The target is a copper resistance operon regulatory protein from Methylacidiphilum. The site in question is formed by several helices and their adjoining loops, and it mixes exposed hydrophobic side chains with charged ones.

Target sequence: MSQKTINRPLTIGKVANMAGVGVETIRFYERKGLLPKPARSLTGYRLYDQNALKTISFIKRAKELGLSLNEIKELLFLPKEGSCQRVLQKVMLKIEDLEKRIKDLRRIKESLETLANSCQKNRNEEPCPILSALEDHET

The starting design is a 66-residue helical minibinder: NRRRRIRRAVFRRAKALYSFYFPDDDEAAAGDDDDEEEMRSFVAVVGDDGFGGRGRRLYRLYRAAL

Co-folded model of the target and the binder:
Amino acid sequence: MSQKTINRPLTIGKVANMAGVGVETIRFYERKGLLPKPARSLTGYRLYDQNALKTISFIKRAKELGLSLNEIKELLFLPKEGSCQRVLQKVMLKIEDLEKRIKDLRRIKESLETLANSCQKNRNEEPCPILSALEDHET
Amino acid sequence: NRRRRIRRAVFRRAKALYSFYFPDDDEAAAGDDDDEEEMRSFVAVVGDDGFGGRGRRLYRLYRAAL
């Protein structure tokens, strides 16, 4: 049984289709440095390889984990060996930041719930408790 | 024109949505709202991410205003 690894270059349209992203997304990644500049055909259009597909898949999975484009770019530049501890540190900081933001959002939500409850108890009465809390004529 | 104003408004909302999730990543969200390719490509990237479906809705609105 003959097994032949076909290492044929891929056009931008083919890569987009295979990776499940738009052509504009691939151009954006190239422009922002997440993808290396591709080789060019004799007629001038971009040619990509399997490494480009692997990189796009990496970006998509990292985005699903909540990493920003800049954080993903930093990961792409790390050496493949000896970087595990640095990656772990970045992820741990991300988790801490997310926990802090969730706590802040919960606090905001609870404050709004309290104000809304006050408004419901005093329906059609003036002044509006929400507007009064936001506007302080005494200070 | 009016369609361009809509595309710019959608682009600004896409930047705000991205910055809400990634407040420390200003440079990835940086883009000139006078550059149609930058606007379209960034909104497309936000649409690919999903962001609870909100990114995809913004991309649809952007395309409807082309």
């Amino acid at each position: 049984m003959s097994q032949k690894t076909i290492n044929r270059p891929l056009t931008i349209g083919k890569v987009a289709n295979m990776a499940g992203v738009g052509v504009e997304t691939i151009r954006f990644y190239e422009r922002k440095g997440l993808l290396p500049k591709p080789a060019r055909s004799l007629t001038g259009y971009r040619l990509y390889d399997q490494n480009a597909l692997k990189t796009i898949s990496f970006i998509k999975r990292a985005k699903e984990l909540g990493l920003s484009l800049n954080e993903i770019k930093e990961l792409l530049f790390l050496p493949k060996e000896g970087s595990c501890q640095r990656v772990l540190q970045k992820v741990m900081l991300k988790i801490e930041d997310l926990e802090k933001r969730i706590k802040d959002l919960r606090r905001i939500k609870e404050s709004l719930e309290t104000l809304a409850n006050s408004c419901q108890k005093n329906r059609n009465e003036e002044p509006c408790p929400i507007l009064s809390a936001l506007e302080d004529h005494e200070t | 024109n009016r369609r361009r104003r809509i595309r710019r408004a959608v682009f600004r909302r896409a930047k705000a949505l991205y910055s809400f999730y990634f407040p420390d990543d200003d440079e990835a969200a940086a883009g000139d709202d006078d550059d149609e390719e930058e606007m379209r490509s960034f909104v497309a990237v936000v649409g690919d991410d999903g962001f609870g479906g909100r990114g995809r809705r913004l991309y649809r609105l952007y395309r409807a205003a082309l």

The structures are all computed, and "stronger" or "weaker" describes how good the predicted interface is, with no experiment behind it.

In the starting model, the binder's third helix lies along target Glu24, Thr25, Phe28 and Arg31 and reaches Lys63. The end of its first helix and the following loop meet the target loop from Gly66 to Leu69, as well as target Arg101. Each trial mutates the working design, meaning the best one so far, and is compared with it.

## Trial 1: S41L

With S41L, the design is expected to be a weaker binder. Ser41, in the binder's third helix, rests against target Glu24 and Phe28 and hydrogen bonds to Arg31. Leucine is bulkier and cannot make that bond, which may matter in this sequence background. The variant cannot be placed reliably on the target, however, so the cause is uncertain. The starting design stays.

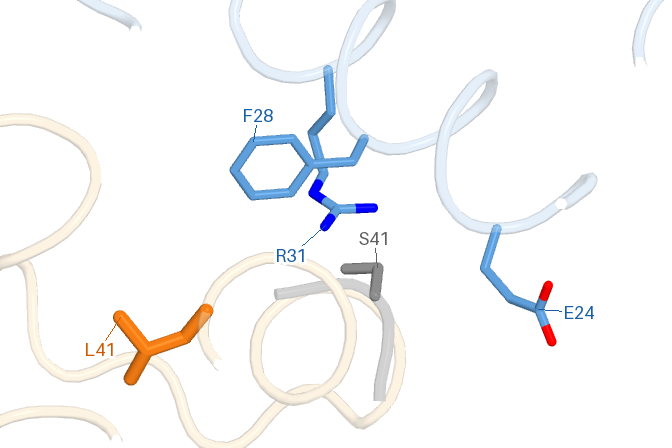
S41L laid onto the earlier design's pose, with the old side chain in gray, the new one in orange, and target Glu24, Phe28 and Arg31 in blue. Each close-up shows one of several predicted models, with close polar atoms joined by dashes; some don't hold up in repeat predictions, and the text doesn't count them.

## Trial 2: E38D

E38D leaves predicted binding about the same. Binder Glu38, also in the third helix, forms a salt bridge with target Arg31. Aspartate keeps the negative charge on a shorter side chain, which could be why it is tolerated, though the model is too uncertain to show whether the bridge survives. Glu38 is retained.

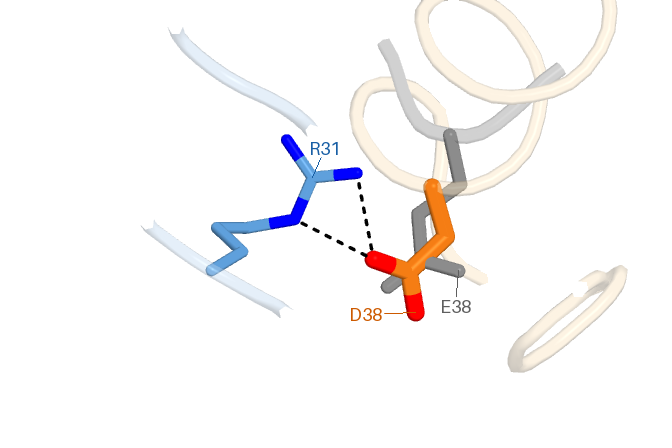
E38D beside target Arg31.

## Trial 3: E37D+D48T+D49R

The combination E37D+D48T+D49R is expected to give a weaker binder and is not kept. Along the binder's third helix, Glu37 only grazes target Arg27 and Arg31, Asp48 hydrogen bonds to target Thr25, and Asp49 forms a salt bridge with target Lys63. Arginine at 49 would put a positive charge by that lysine, and threonine at 48 could disturb the hydrogen bond. With three mutations and no dependable pose, the blame cannot be assigned.

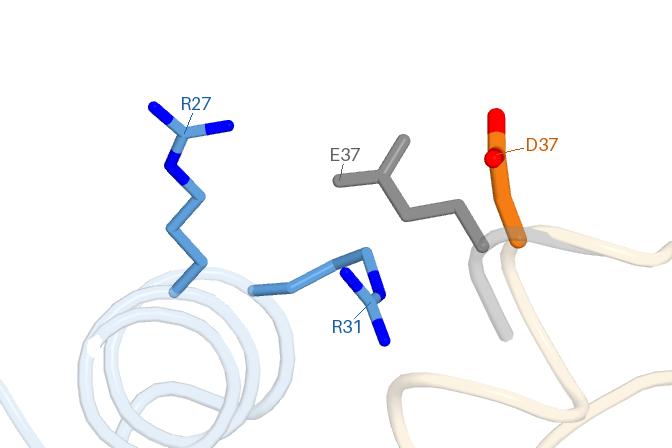
E37D overlaid on the earlier design's pose, near target Arg27 and Arg31.

## Trial 4: F42M

A weaker binder is expected from F42M. Binder Phe42 sits in the third helix against target Phe28. Methionine is still hydrophobic, but a flexible chain may be a poor substitute for a rigid ring next to another aromatic. The variant's placement is too doubtful to check this, and Phe42 remains.

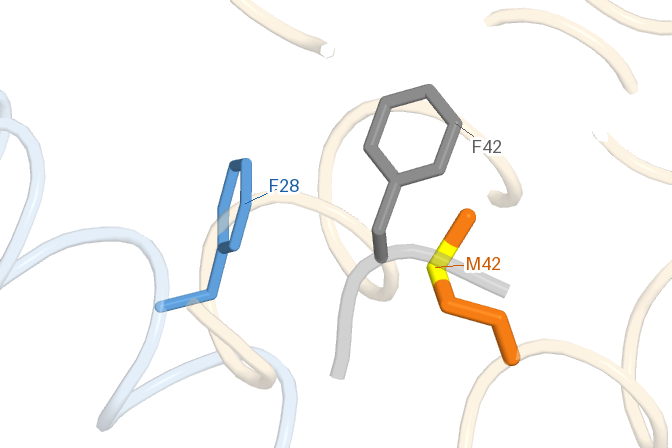
F42M and target Phe28, with the variant laid onto the earlier design's pose.

## Trial 5: V45E

V45E is expected to weaken binding. Binder Val45 contacts target Thr25 and Phe28 from the third helix. No trustworthy pose emerges for the variant, but glutamate would plausibly have to shed water to sit against this largely nonpolar patch, which is costly for a charged group. The mutation is dropped.

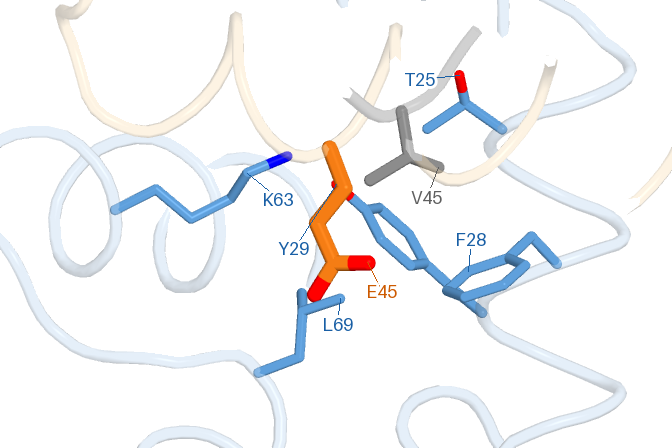
V45E superimposed on the earlier design's pose, among target Thr25, Phe28, Tyr29, Lys63 and Leu69.

## Trial 6: F22S+A28S+S41Y

The F22S+A28S+S41Y variant is expected to be a weaker binder and is set aside. Binder Phe22, in a loop, lies over target Gly66, Leu67 and Ser68, while binder Ala28, in the second helix, touches target Leu69. The serines make both spots more polar, and tyrosine at 41 may crowd the area around target Phe28. Any of these could contribute, and the modelled complex is too unreliable to tell them apart.

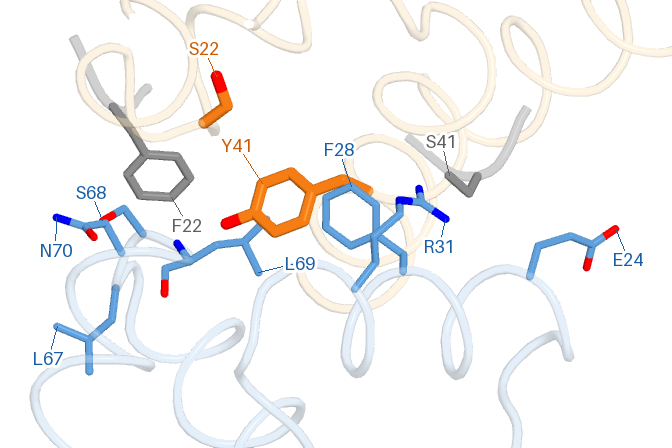
S41Y and F22S laid onto the earlier design's pose, with target Glu24, Phe28, Arg31 and Leu67 to Asn70.

## Trial 7: D48W

For D48W, the expectation is a weaker binder. Tryptophan removes the carboxylate with which binder Asp48 hydrogen bonds to target Thr25 and puts a large ring in its place. Where that ring would settle is unclear, but the result suggests the position suits a small hydrogen bond acceptor. Asp48 stays.

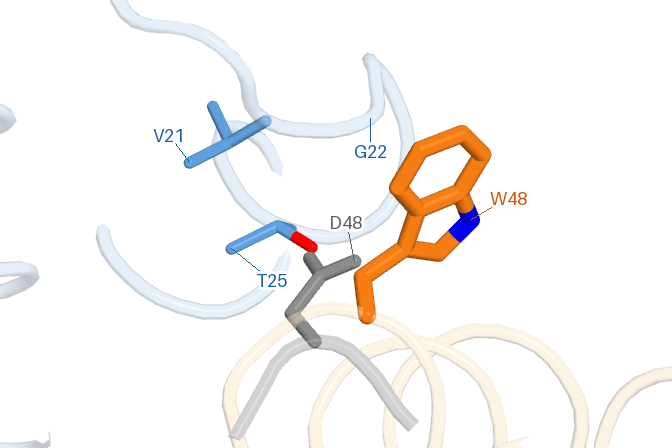
D48W near target Val21, Gly22 and Thr25.

## Trial 8: D26P+E37D+V45M

Together, D26P+E37D+V45M are expected to make a stronger binder. Binder Met45 keeps valine's contacts with target Thr25 and Phe28, and its longer side chain also reaches target Leu69. Binder position 26 has no consistent target contact before or after, and Asp37 only brushes target Arg27 and Arg31, as the glutamate does. Elsewhere, binder Asp25 loses its hydrogen bond to target Ser68, and binder Ser41 loses contact with target Glu24.

The added hydrophobic reach is the most visible explanation, but proline could also help by stiffening the start of the binder's second helix. No mutation is isolated here, and all three enter the working design.

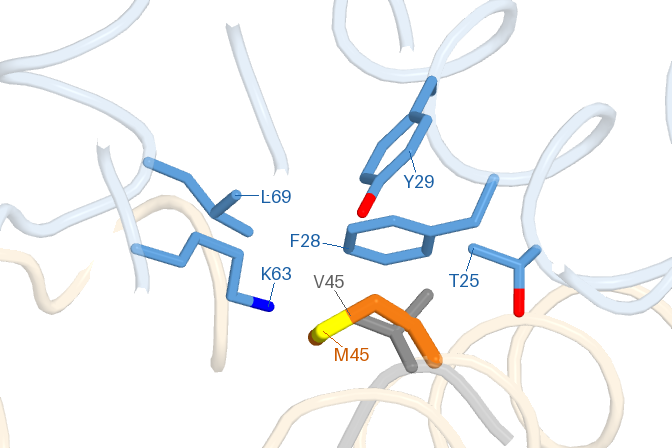
V45M among target Thr25, Phe28, Tyr29, Lys63 and Leu69.

## Trial 9: S41L

On this background, S41L is expected to yield a stronger binder, and it is carried forward. Binder Ser41 now touches only target Phe28, whereas leucine spans Glu24, Arg27 and Phe28. Binder Tyr59 also gains a hydrogen bond to target Glu24, although binder Arg40 comes near the similarly charged target Arg27.

Why the reversal from trial 1? There, serine has a hydrogen bond to target Arg31 to lose. Here that bond is already absent, so leucine may add packing at less cost. A mutation's effect can depend on the sequence around it.

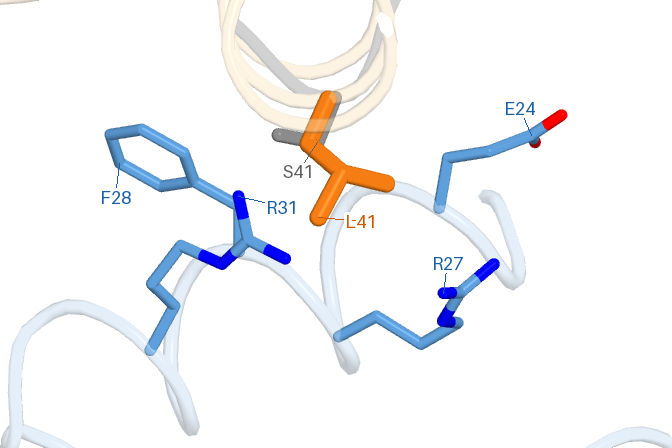
S41L with target Glu24, Arg27, Phe28 and Arg31.

## Trial 10: G31L

G31L is expected to strengthen binding and joins the working design. Gly31, in a binder loop, makes no lasting contact, but leucine reaches target Phe28 and probably helps shield that ring from water. Binder Glu27 also picks up a contact with target Asn70 and a salt bridge with Lys73. Binder Asp25 lets go of Asn70, while binder Asp24 is no longer near the negative charge of target Asp97. Some of the benefit may therefore come from shifts around the mutation.

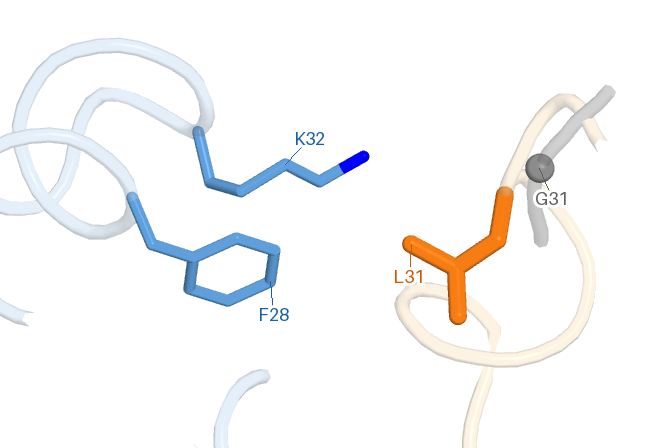
G31L beside target Phe28 and Lys32.

## Trial 11: F22Q+P23D+F42M

A much weaker binder is expected with F22Q+P23D+F42M, so none of the three is kept. Binder Gln22 touches target Ser68 and hydrogen bonds to its backbone, but lacks phenylalanine's packing against Gly66 and Leu67. Binder Asp23 still contacts target Arg101, yet it gives up proline's rigidity and brings a negative charge near target Asp97. Binder Met42 stays against target Phe28, and the salt bridge to target Lys32 passes from binder Glu27 to Glu38.

Charge repulsion and a looser loop are plausible causes. So is the loss of the ring at 42, given trial 4.

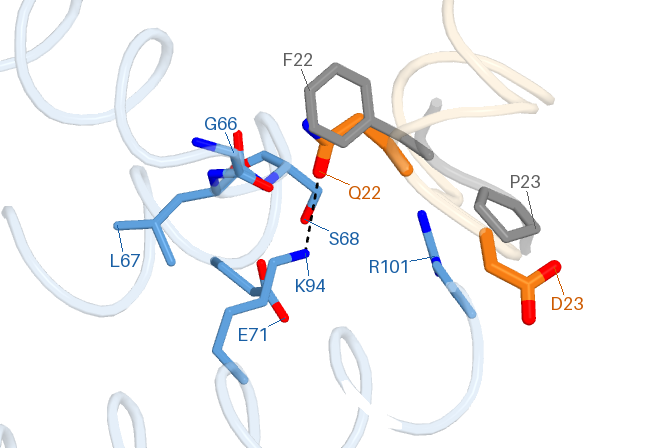
F22Q and P23D with target Gly66, Leu67, Ser68, Glu71, Lys94 and Arg101.

## Trial 12: F22Q

By itself, F22Q is expected to give a comparable binder. Glutamine keeps the contact with target Ser68 and trades the ring's other packing for hydrogen bonds to the target's Gly66 backbone and Lys94. Binder Asp25 also regains its bond to the backbone of target Asn70. The exchange appears roughly even, which points to P23D, F42M or the combination as the problem in trial 11. The working design keeps Phe22.

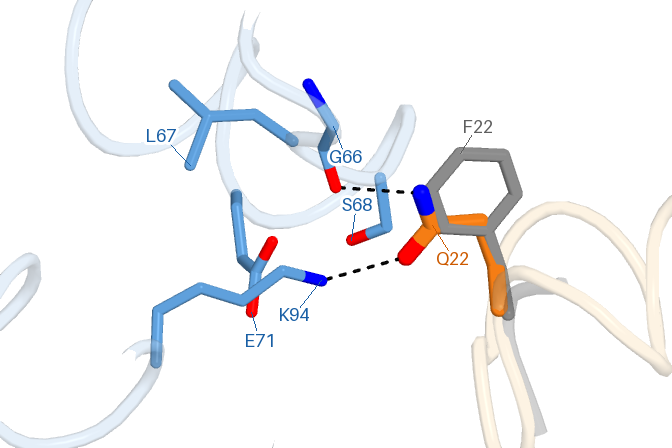
F22Q near target Gly66, Leu67, Ser68, Glu71 and Lys94.

## Trial 13: D48L

The D48L variant is expected to be a far weaker binder and is discarded. In the working design, Asp48 rests against target Val21 and hydrogen bonds to both Thr25 and the backbone of Gly22. Leucine is similar in size, but its side chain cannot hydrogen bond, and it hardly meets Gly22. Binder Asp49 takes up contacts with Val21 and Thr25 and loses its salt bridge with target Lys63. Read alongside D48W, this suggests that the spot calls for a carboxylate or a similar acceptor.

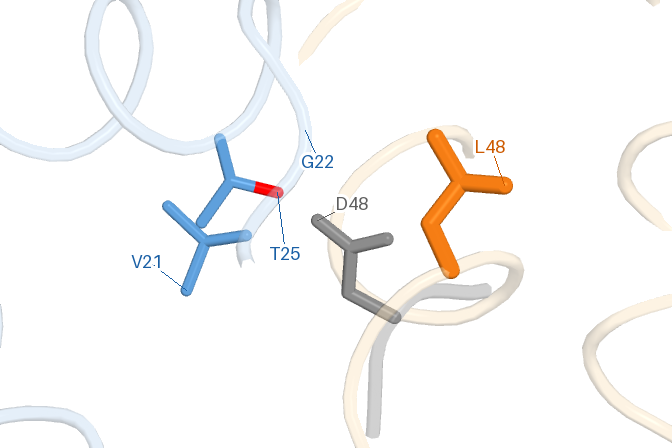
D48L next to target Val21, Gly22 and Thr25.

## Trial 14: D49W

With D49W, a stronger binder is expected, and the mutation is adopted. Binder Asp49 offers a salt bridge to target Lys63. Tryptophan instead lies against target Lys63, Leu69 and Ile72 and hydrogen bonds to Tyr29. Binder Asp25 also recovers hydrogen bonds to target Ser68 and the Asn70 backbone.

The indole can cover nonpolar surface while donating a hydrogen bond, which probably outweighs the lost ion pair. The same substitution one residue earlier goes the other way in trial 7, so neighboring aspartates need not be doing the same job.

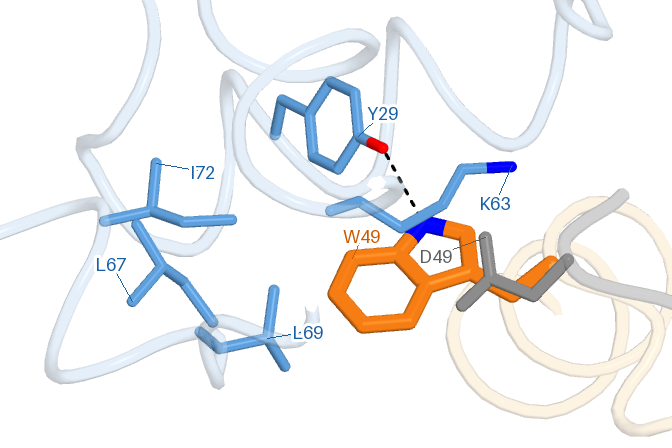
D49W among target Tyr29, Lys63, Leu67, Leu69 and Ile72.

## Trial 15: Y18S

Y18S is expected to produce a much weaker binder. Tyr18, in the binder's first helix, both presses against target Leu69 and hydrogen bonds to its backbone. Serine has a hydroxyl too, but is apparently too short to deliver it, and makes no stable contact. The bond from binder Asp25 to target Ser68 also disappears, as does the packing of binder Glu38 against target Arg31. Tyr18 is retained.

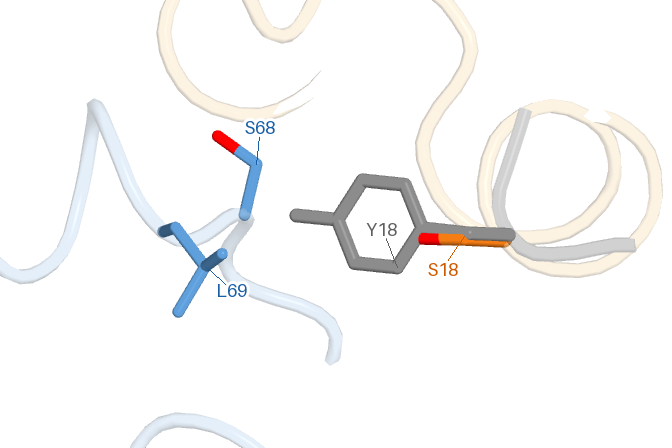
Y18S beside target Ser68 and Leu69.

## Trial 16: D37S

Expected binding is essentially unchanged by D37S. Binder Asp37 makes only glancing contact with target Arg31, while serine hydrogen bonds to it. A bond at the edge of an interface competes with water, which may explain why it adds so little. Asp37 stays.

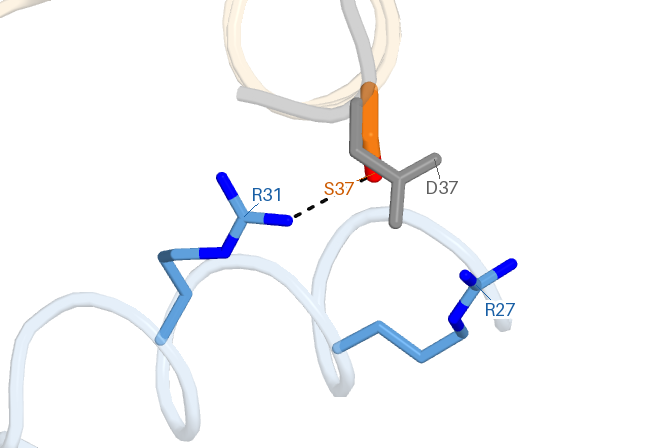
D37S with target Arg27 and Arg31.

## What the predictions favor

The best design overall comes from trial 14 and carries D26P+G31L+E37D+S41L+V45M+D49W. It is expected to be a far stronger binder than the start, and its interface is modelled with confidence.

Final sequence: NRRRRIRRAVFRRAKALYSFYFPDDPEAAALDDDDEDEMRLFVAMVGDWGFGGRGRRLYRLYRAAL

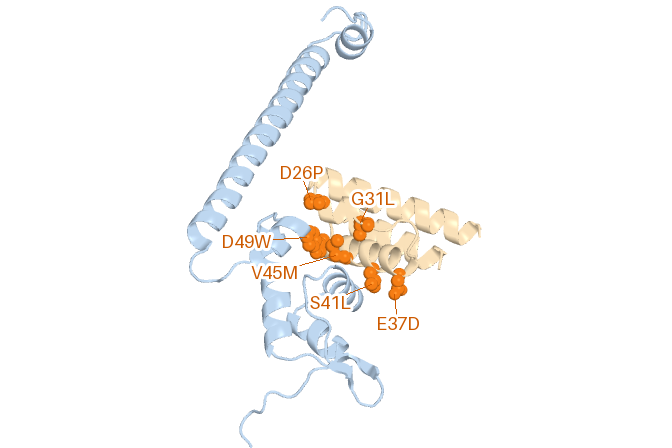
The whole final complex, with the target in pale blue, the binder in pale orange, and side chains that differ from the start as orange spheres.

The predictions favor hydrophobic cover over two target residues. Phe28 is surrounded by binder Leu31, Leu41, Phe42 and Met45, with the caveats that Leu41 helps only in the later background and Met45 is never tested alone. Target Leu69 is met by binder Tyr18 and Trp49, large aromatics that each add a hydrogen bond to their packing.

Around these patches, the models favor matched polar groups. Binder Asp48 bonds to target Gly22 and Thr25, and binder Asp25 to the target stretch from Ser68 to Asn70. The binder's acidic Glu27, Asp35 and Glu38 pair with the target's basic Arg31, Lys32 and Lys73, while binder Arg40 and Tyr59 engage target Glu24. There is some latitude in the binder for glutamine at 22, serine at 37 and, less certainly, aspartate at 38.

The changes to avoid, as predicted, are shortening Tyr18 to serine, replacing Asp48 with a hydrophobic residue, putting a negative charge at 45 and trading the Phe42 ring for methionine. An acid at binder position 23 and an arginine at 49 are also suspect, since each would face a like charge on the target, though both are tried only in combinations.